Q: What are the two sequences?

A: The target is a GGDEF domain-containing protein from Clostridium, possibly just one domain of it: MHFLCDIDDFKNVNDKYGHECGDMILEKIANIIQKLVEGIGYAARWGGEEILILSENKYIDAYVLGEQIRKKIEDAAFSYEGEVISITITIGIGEVKDFLTREAILIADKNLYIGKRNGKNIVIK

The starting binder is a 63-residue minibinder: SEERKRRERRAFREYLDNLDYVSPNKGDQERFKEMMMEMFEEALNEYGVTMEQFIMLIRMMLR

Predicted complex (target, then binder):
Amino acid sequence: MHFLCDIDDFKNVNDKYGHECGDMILEKIANIIQKLVEGIGYAARWGGEEILILSENKYIDAYVLGEQIRKKIEDAAFSYEGEVISITITIGIGEVKDFLTREAILIADKNLYIGKRNGKNIVIK
Amino acid sequence: SEERKRRERRAFREYLDNLDYVSPNKGDQERFKEMMMEMFEEALNEYGVTMEQFIMLIRMMLR
Repeated sequence: MHFLCDIDDFKNVNDKYGHECGDMILEKIANIIQKLVEGIGYAARWGGEEILILSENKYIDAYVLGEQIRKKIEDAAFSYEGEVISITITIGIGEVKDFLTREAILIADKNLYIGKRNGKNIVIK
Repeated sequence: SEERKRRERRAFREYLDNLDYVSPNKGDQERFKEMMMEMFEEALNEYGVTMEQFIMLIRMMLR
């Protein structure tokens, strides 16, 4: 089973408090996730603000684990320059094999095309 | 073709080698890579996906 975690309103945090604050929040969230999945799953940063969790433990209820992660992050006290910052995440739960369809692959290909057209396919020295 | 599939496997393996892993434990990192390679192999063999399509499919789990 797979969990894709995305930090809610992270752009707003970076805009208000700066990227150093955002980086600190990301690091703390990653550490929370690592502790919660230790021995039952494996995690990597999948994008700038996304964390992918893989678990092969079939005895763990995916929703229970996802709620434990969400709740732990919601309850964590994030503090930056004397200010308390509330952070939440959104977690998608599923199996990649359930998304392996020709229709889903065409949608993924379209999403890749949109990204390249917006200048991401540019080499900058 | 089998040559294209070999190129996609090498590309994805290299991508996985360069991820920012949450755990500093090398065994945990290797297990993550093994699980991802197994899933990619299935998608590659069944649907002929590129590495980029597979990465996008994973991101679409939140959509």

Q: Where does the binder sit?

A: Its three helices and a loop cover target strands carrying Leu4, Tyr42, Trp46, Leu52 and Leu54, plus the helix bearing Ile105 and Ala108. All structures and outcomes here come from computation, not experiment. Each design is compared with the reference, the best binder so far.

Q: What does Phe32Leu do in the binder's second helix?

A: It is predicted to destabilize the complex. Phe32 lies against target Tyr42, Ala43, Ala44, Leu52 and Leu54. Leucine no longer reaches Leu52, so it probably fills this broad patch less well.

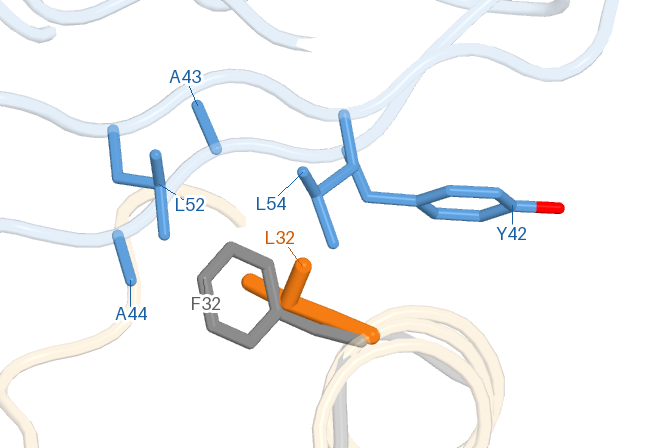
Phe32Leu beside target Tyr42, Leu52 and Leu54, with the old side chain gray, the new one orange and target residues blue. Throughout, dashed lines are the polar contacts of just the one model drawn; a bond that most other predictions lack is treated as absent in the text.

Q: And Tyr15Phe + Met60Leu?

A: Computed binding goes up, and this becomes the reference. Position 15, in the first helix, still touches target Trp46, and position 60, in the third, still meets target Ile107 and Ala108. Binder Leu19 gains target Ala44. Both swaps make nonpolar contacts greasier, but neither can be credited alone.

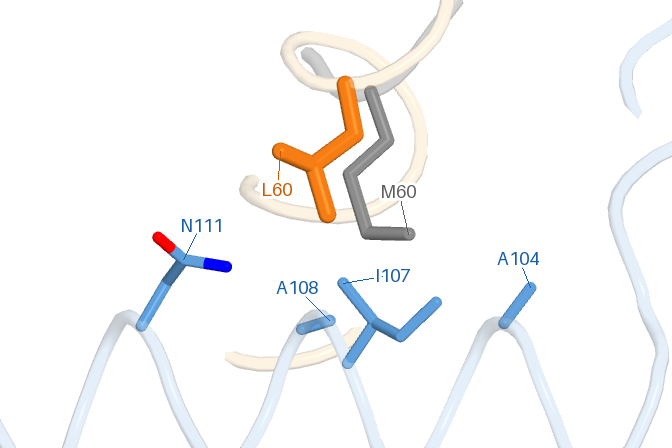
Met60Leu with target Ala104, Ile107 and Ala108.

Q: How does Phe32Ile fare?

A: It is expected to reduce affinity sharply, and the binder cannot be placed reliably. Isoleucine branches close to the backbone and may be poorly shaped for the patch the ring covers, though there are no new contacts to confirm that.

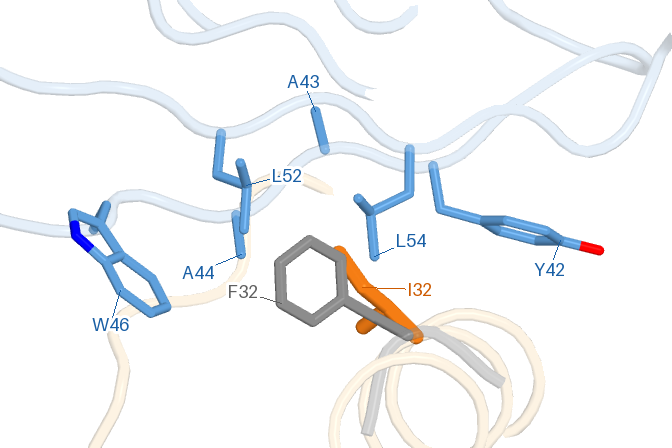
Phe32Ile with target Tyr42, Trp46, Leu52 and Leu54.

Q: What about Asp28Lys + Tyr47Glu, both in the second helix?

A: Computed binding holds about level, so the reference stays. Lys28 keeps target Tyr42 and adds a salt bridge to target Glu38. Glu47 retains only target Ile105, giving up the tyrosine's packing and hydrogen bonds around target Leu100 and Arg102. Gain and loss may cancel.

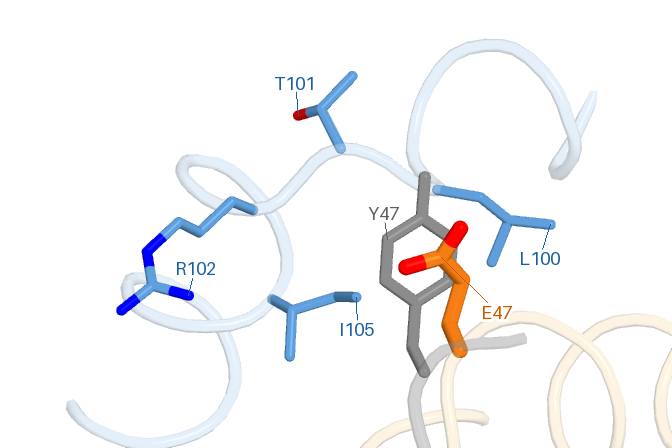
Tyr47Glu with target Leu100, Arg102 and Ile105.

Q: What follows from Gln53Trp in the third helix?

A: The modelled interface deteriorates. Tryptophan keeps glutamine's hydrogen bond to target Asp109 and reaches target Ile105. However, binder Val49 loses Ile105, and binder Met56 loses target Ala108 and Asn111, suggesting that the bulky ring displaces its neighbours.

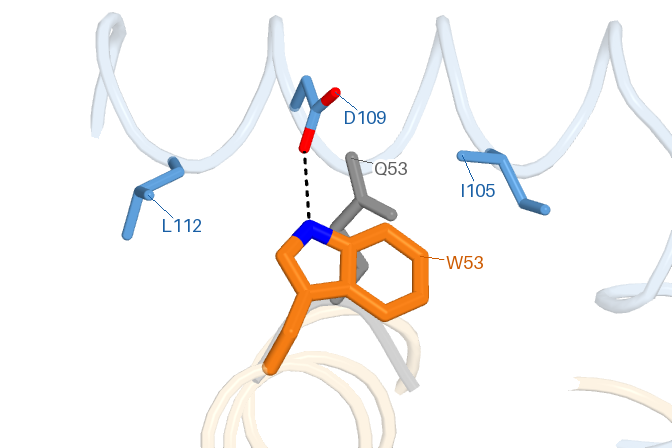
Gln53Trp with target Ile105, Asp109 and Leu112.

Q: And Leu62Met, near that helix's end?

A: Predicted affinity is essentially unchanged. Leu62 touches target Leu4, Asp6, Ile91 and Gly92, while methionine keeps only Leu4. A nonpolar contact there may be enough.

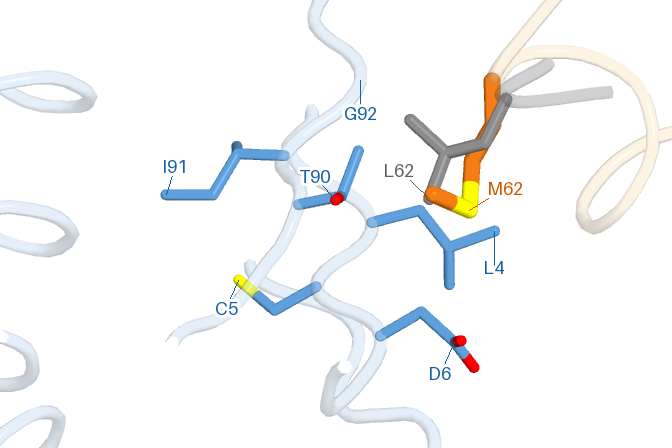
Leu62Met with target Leu4, Asp6, Ile91 and Gly92.

Q: What does Tyr47Phe change?

A: The modelled interface is about as good as before. The ring still rests on target Leu100, Thr101, Arg102 and Ile105, but the hydrogen bonds to Leu100 and Arg102 disappear. They seem to contribute little.

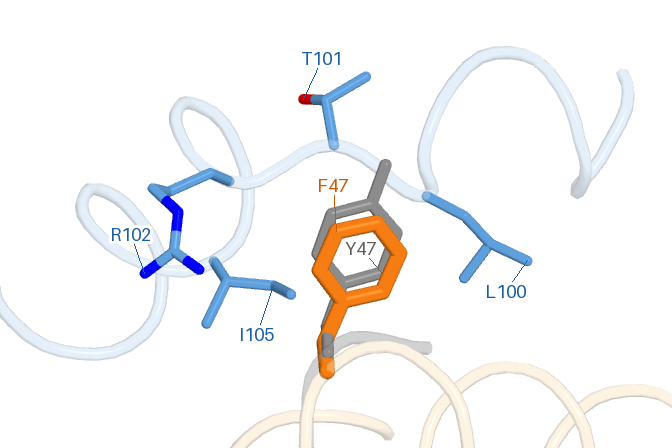
Tyr47Phe with target Leu100, Thr101, Arg102 and Ile105.

Q: How about Met56Leu in the third helix?

A: It is predicted to stabilize the complex and is carried forward. Methionine touches target Ala108, Asn111 and Leu112, whereas leucine keeps only Asn111, and binder Leu60 moves from Ala108 to target Ala104. These contacts do not explain the gain.

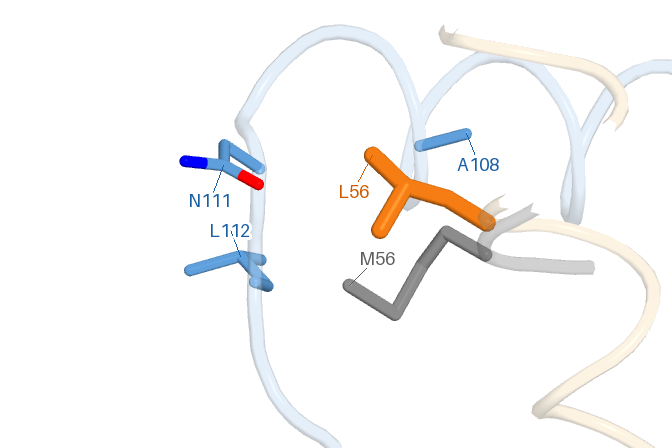
Met56Leu with target Ala108, Asn111 and Leu112.

Q: What happens with Arg31Met + Met36Glu in the second helix?

A: Computed binding goes down steeply, and no dependable placement emerges. In the reference, Arg31 lies on target Tyr42 and pairs with target Glu56, while Met36 sits among target Trp46, Leu52 and Leu54. Burying a charge there is plausibly costly, but the lost salt bridge could also matter.

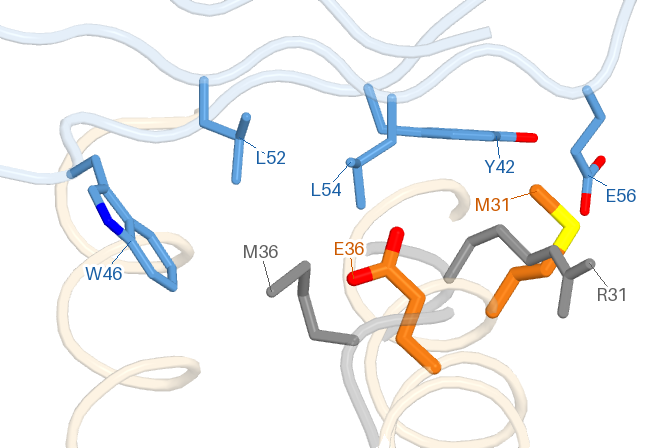
Met36Glu and Arg31Met laid onto the earlier design's pose, with target Tyr42, Trp46, Leu52 and Glu56.

Q: And Leu62Pro?

A: It is expected to reduce affinity. Leucine's contacts with target Leu4, Asp6, Thr90 and Ile91 give way to one with target Phe99. Proline lacks a backbone amide hydrogen and may distort the helix end.

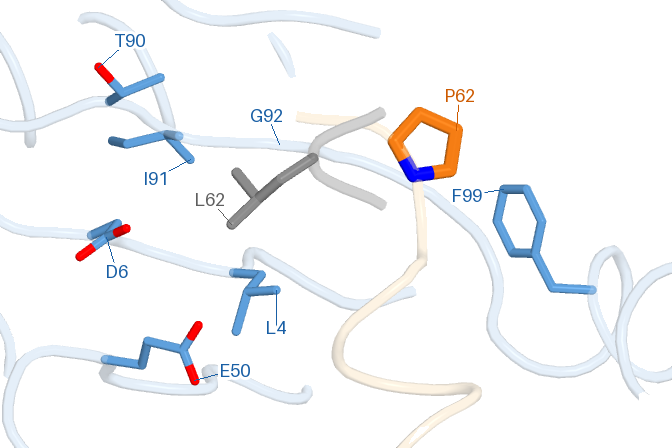
Leu62Pro with target Leu4, Thr90, Ile91 and Phe99.

Q: What does Leu60Asn do?

A: The modelled interface deteriorates. In this reference Leu60 nestles against target Phe99, Ala104 and Ile114, but asparagine only grazes target Ala108. A polar amide seems ill suited to these nonpolar neighbours.

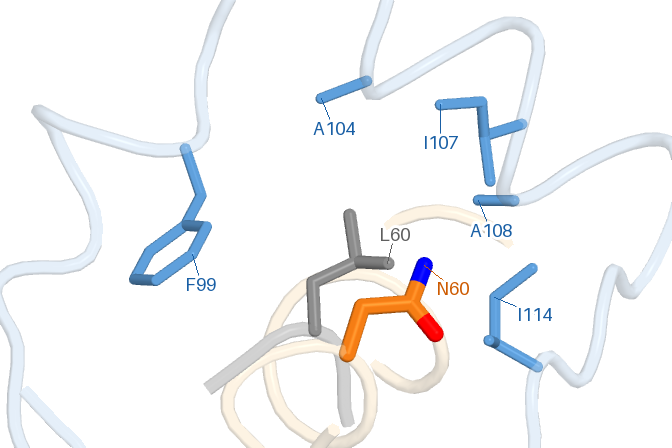
Leu60Asn with target Phe99, Ala104, Ala108 and Ile114.

Q: What about Leu19Ala, in the loop after the first helix?

A: It is predicted to destabilize the complex greatly. Leu19 presses against target Ala44 and Trp46, while alanine merely brushes Ala44 and target Arg45. The loop probably needs a sizeable nonpolar anchor beside the tryptophan.

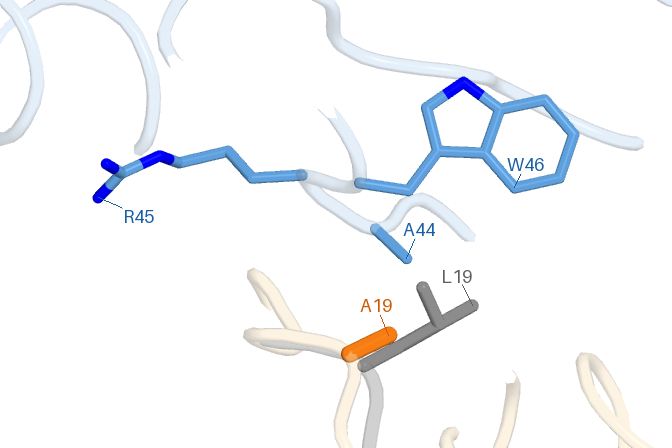
Leu19Ala with target Ala44, Arg45 and Trp46.

Q: How does Arg31Asn + Met35Lys turn out?

A: Computed binding goes far down. Asn31 hydrogen-bonds to target Tyr42, and Lys35 takes over the salt bridge to target Glu56. But Met35's packing against target Tyr42, Leu54 and Glu56 vanishes. The new polar links apparently fail to compensate, though the swaps' effects cannot be separated.

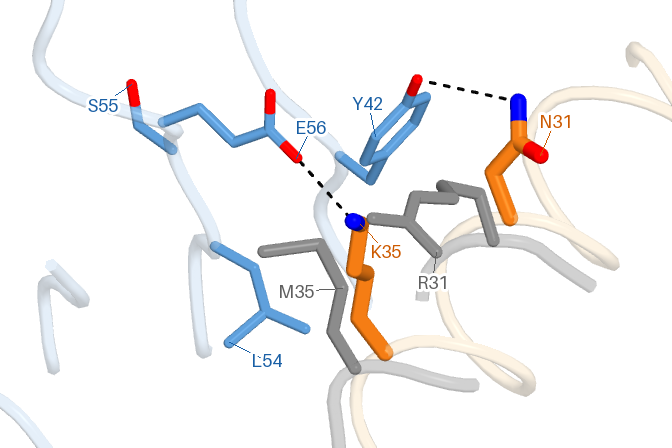
Met35Lys and Arg31Asn with target Tyr42, Leu54 and Glu56.

Q: And Ile58Phe in the third helix?

A: It is expected to enhance affinity, making it the new reference. Both side chains touch target Trp46, Leu52 and Val96, and binder Leu57 now reaches Val96 too. The larger ring probably fills the same nonpolar hollow more fully.

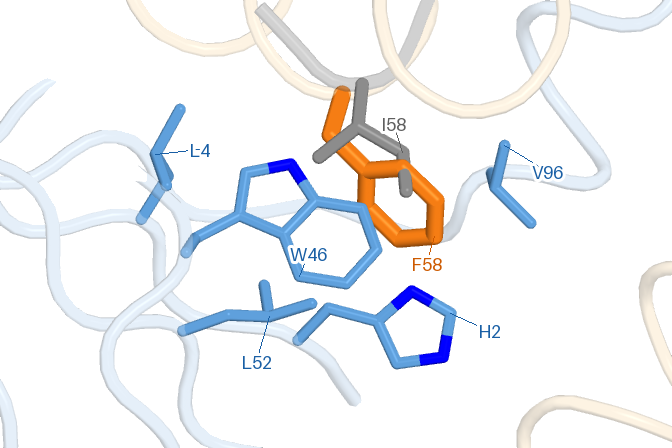
Ile58Phe with target Trp46, Leu52 and Val96.

Q: What comes of Ala43Met + Phe58Tyr?

A: Computed binding goes down, and the binder shifts. Its position 43, in the second helix, trades target Leu100 for Arg102. Tyr58 keeps target Trp46 and Leu52 but exchanges Val96 for His2 and Ile105. Either methionine's bulk or the added hydroxyl could be responsible.

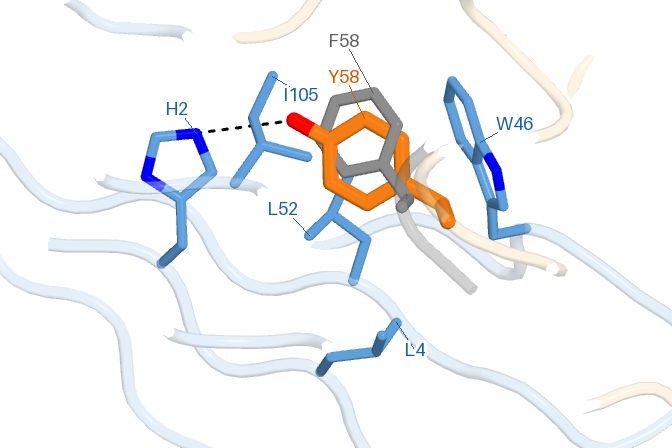
Phe58Tyr with target His2, Trp46, Leu52 and Ile105, the old binder laid onto the new pose.

Q: What does Leu62Pro do in the current reference?

A: The modelled interface deteriorates severely. Proline finds no lasting partner in place of target Leu4, Asp6, Thr90 and Ile91. The binder moves, and its Tyr47 loses the hydrogen bond to target Leu100. A distorted helix end is again a plausible cause.

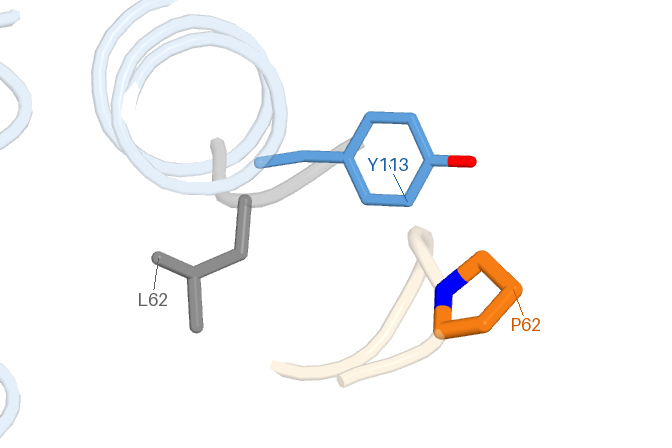
Leu62Pro with target Tyr113, the old binder laid onto the new pose.

Q: And Leu56Glu?

A: Predicted affinity stays much the same, so leucine remains. In this reference it touches target Ala108, and glutamate adds target Asn111 and Leu112. The position tolerates a charge, perhaps because it lies at the interface's rim.

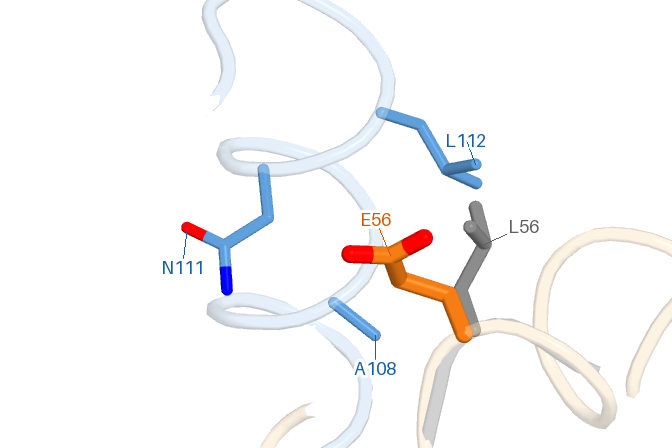
Leu56Glu with target Ala108, Asn111 and Leu112.

Q: How about Leu19Lys + Phe58Leu?

A: The pair is predicted to destabilize the complex strongly. Lys19 still touches target Trp46 and hydrogen-bonds to its backbone, but loses target Ala44. Leu58 keeps Trp46 and gains target His2 while losing target Leu52 and Val96. Both swaps reduce nonpolar packing, so either may contribute.

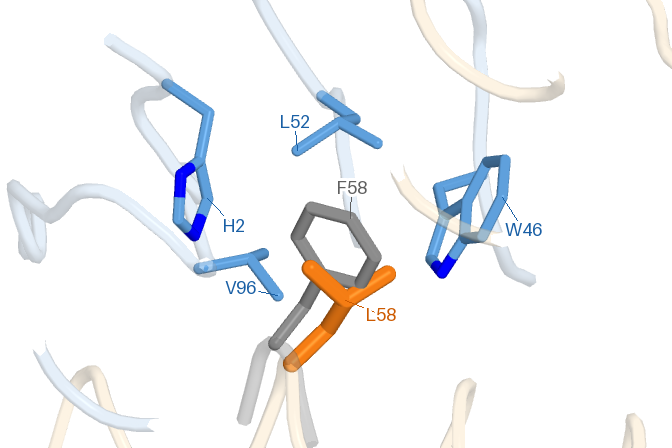
Phe58Leu with target His2, Trp46, Leu52 and Val96.

Q: What does Phe32Met + Leu62Ile give?

A: It is expected to reduce affinity. Met32 keeps all the ring's partners, while Ile62 retains only target Leu4. Methionine at 62 has a similar loss without a predicted penalty, which points tentatively to the missing ring at 32.

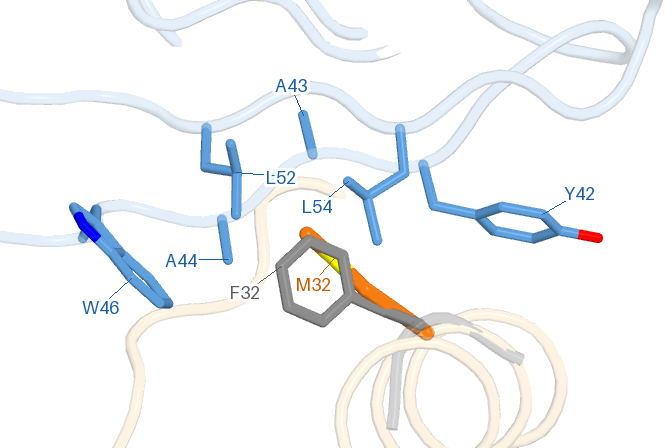
Phe32Met with target Tyr42, Ala44, Leu52 and Leu54.

Q: Which design is best overall?

A: The one carrying Tyr15Phe + Met56Leu + Ile58Phe + Met60Leu. Its computed binding is far above the start's, and its interface is predicted with confidence: SEERKRRERRAFREFLDNLDYVSPNKGDQERFKEMMMEMFEEALNEYGVTMEQFILLFRLMLR

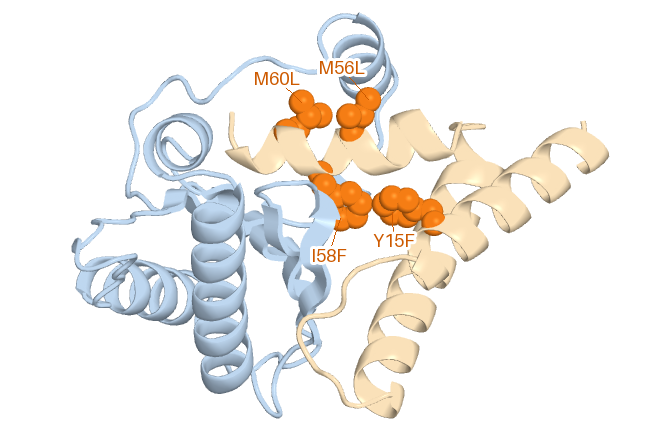
The final complex, with the target pale blue, the binder pale orange and side chains that differ from the start as orange spheres.

Q: So what does this target want from a binder?

A: The predictions favor well-fitted nonpolar side chains over the target's strands. That means phenylalanine at binder position 32, against target Tyr42, Leu52 and Leu54, and another at 58, against target Trp46, Leu52 and Val96. They also favor leucine at 19 beside target Trp46, leucine at 60 near target Phe99 and Ala104, and leucine or methionine at 62 by target Leu4. Binder Met35 and Met36 look worth keeping, although each is changed only alongside Arg31.

Other positions are more forgiving in the models: binder 47 can lose its hydroxyl, and 56 takes leucine or glutamate. The predictions argue against shrinking 19, replacing the ring at 32, or placing tryptophan at 53, asparagine at 60 or proline at 62. Designs that bring charges into the nonpolar centre also fare poorly, even when they form new polar bonds.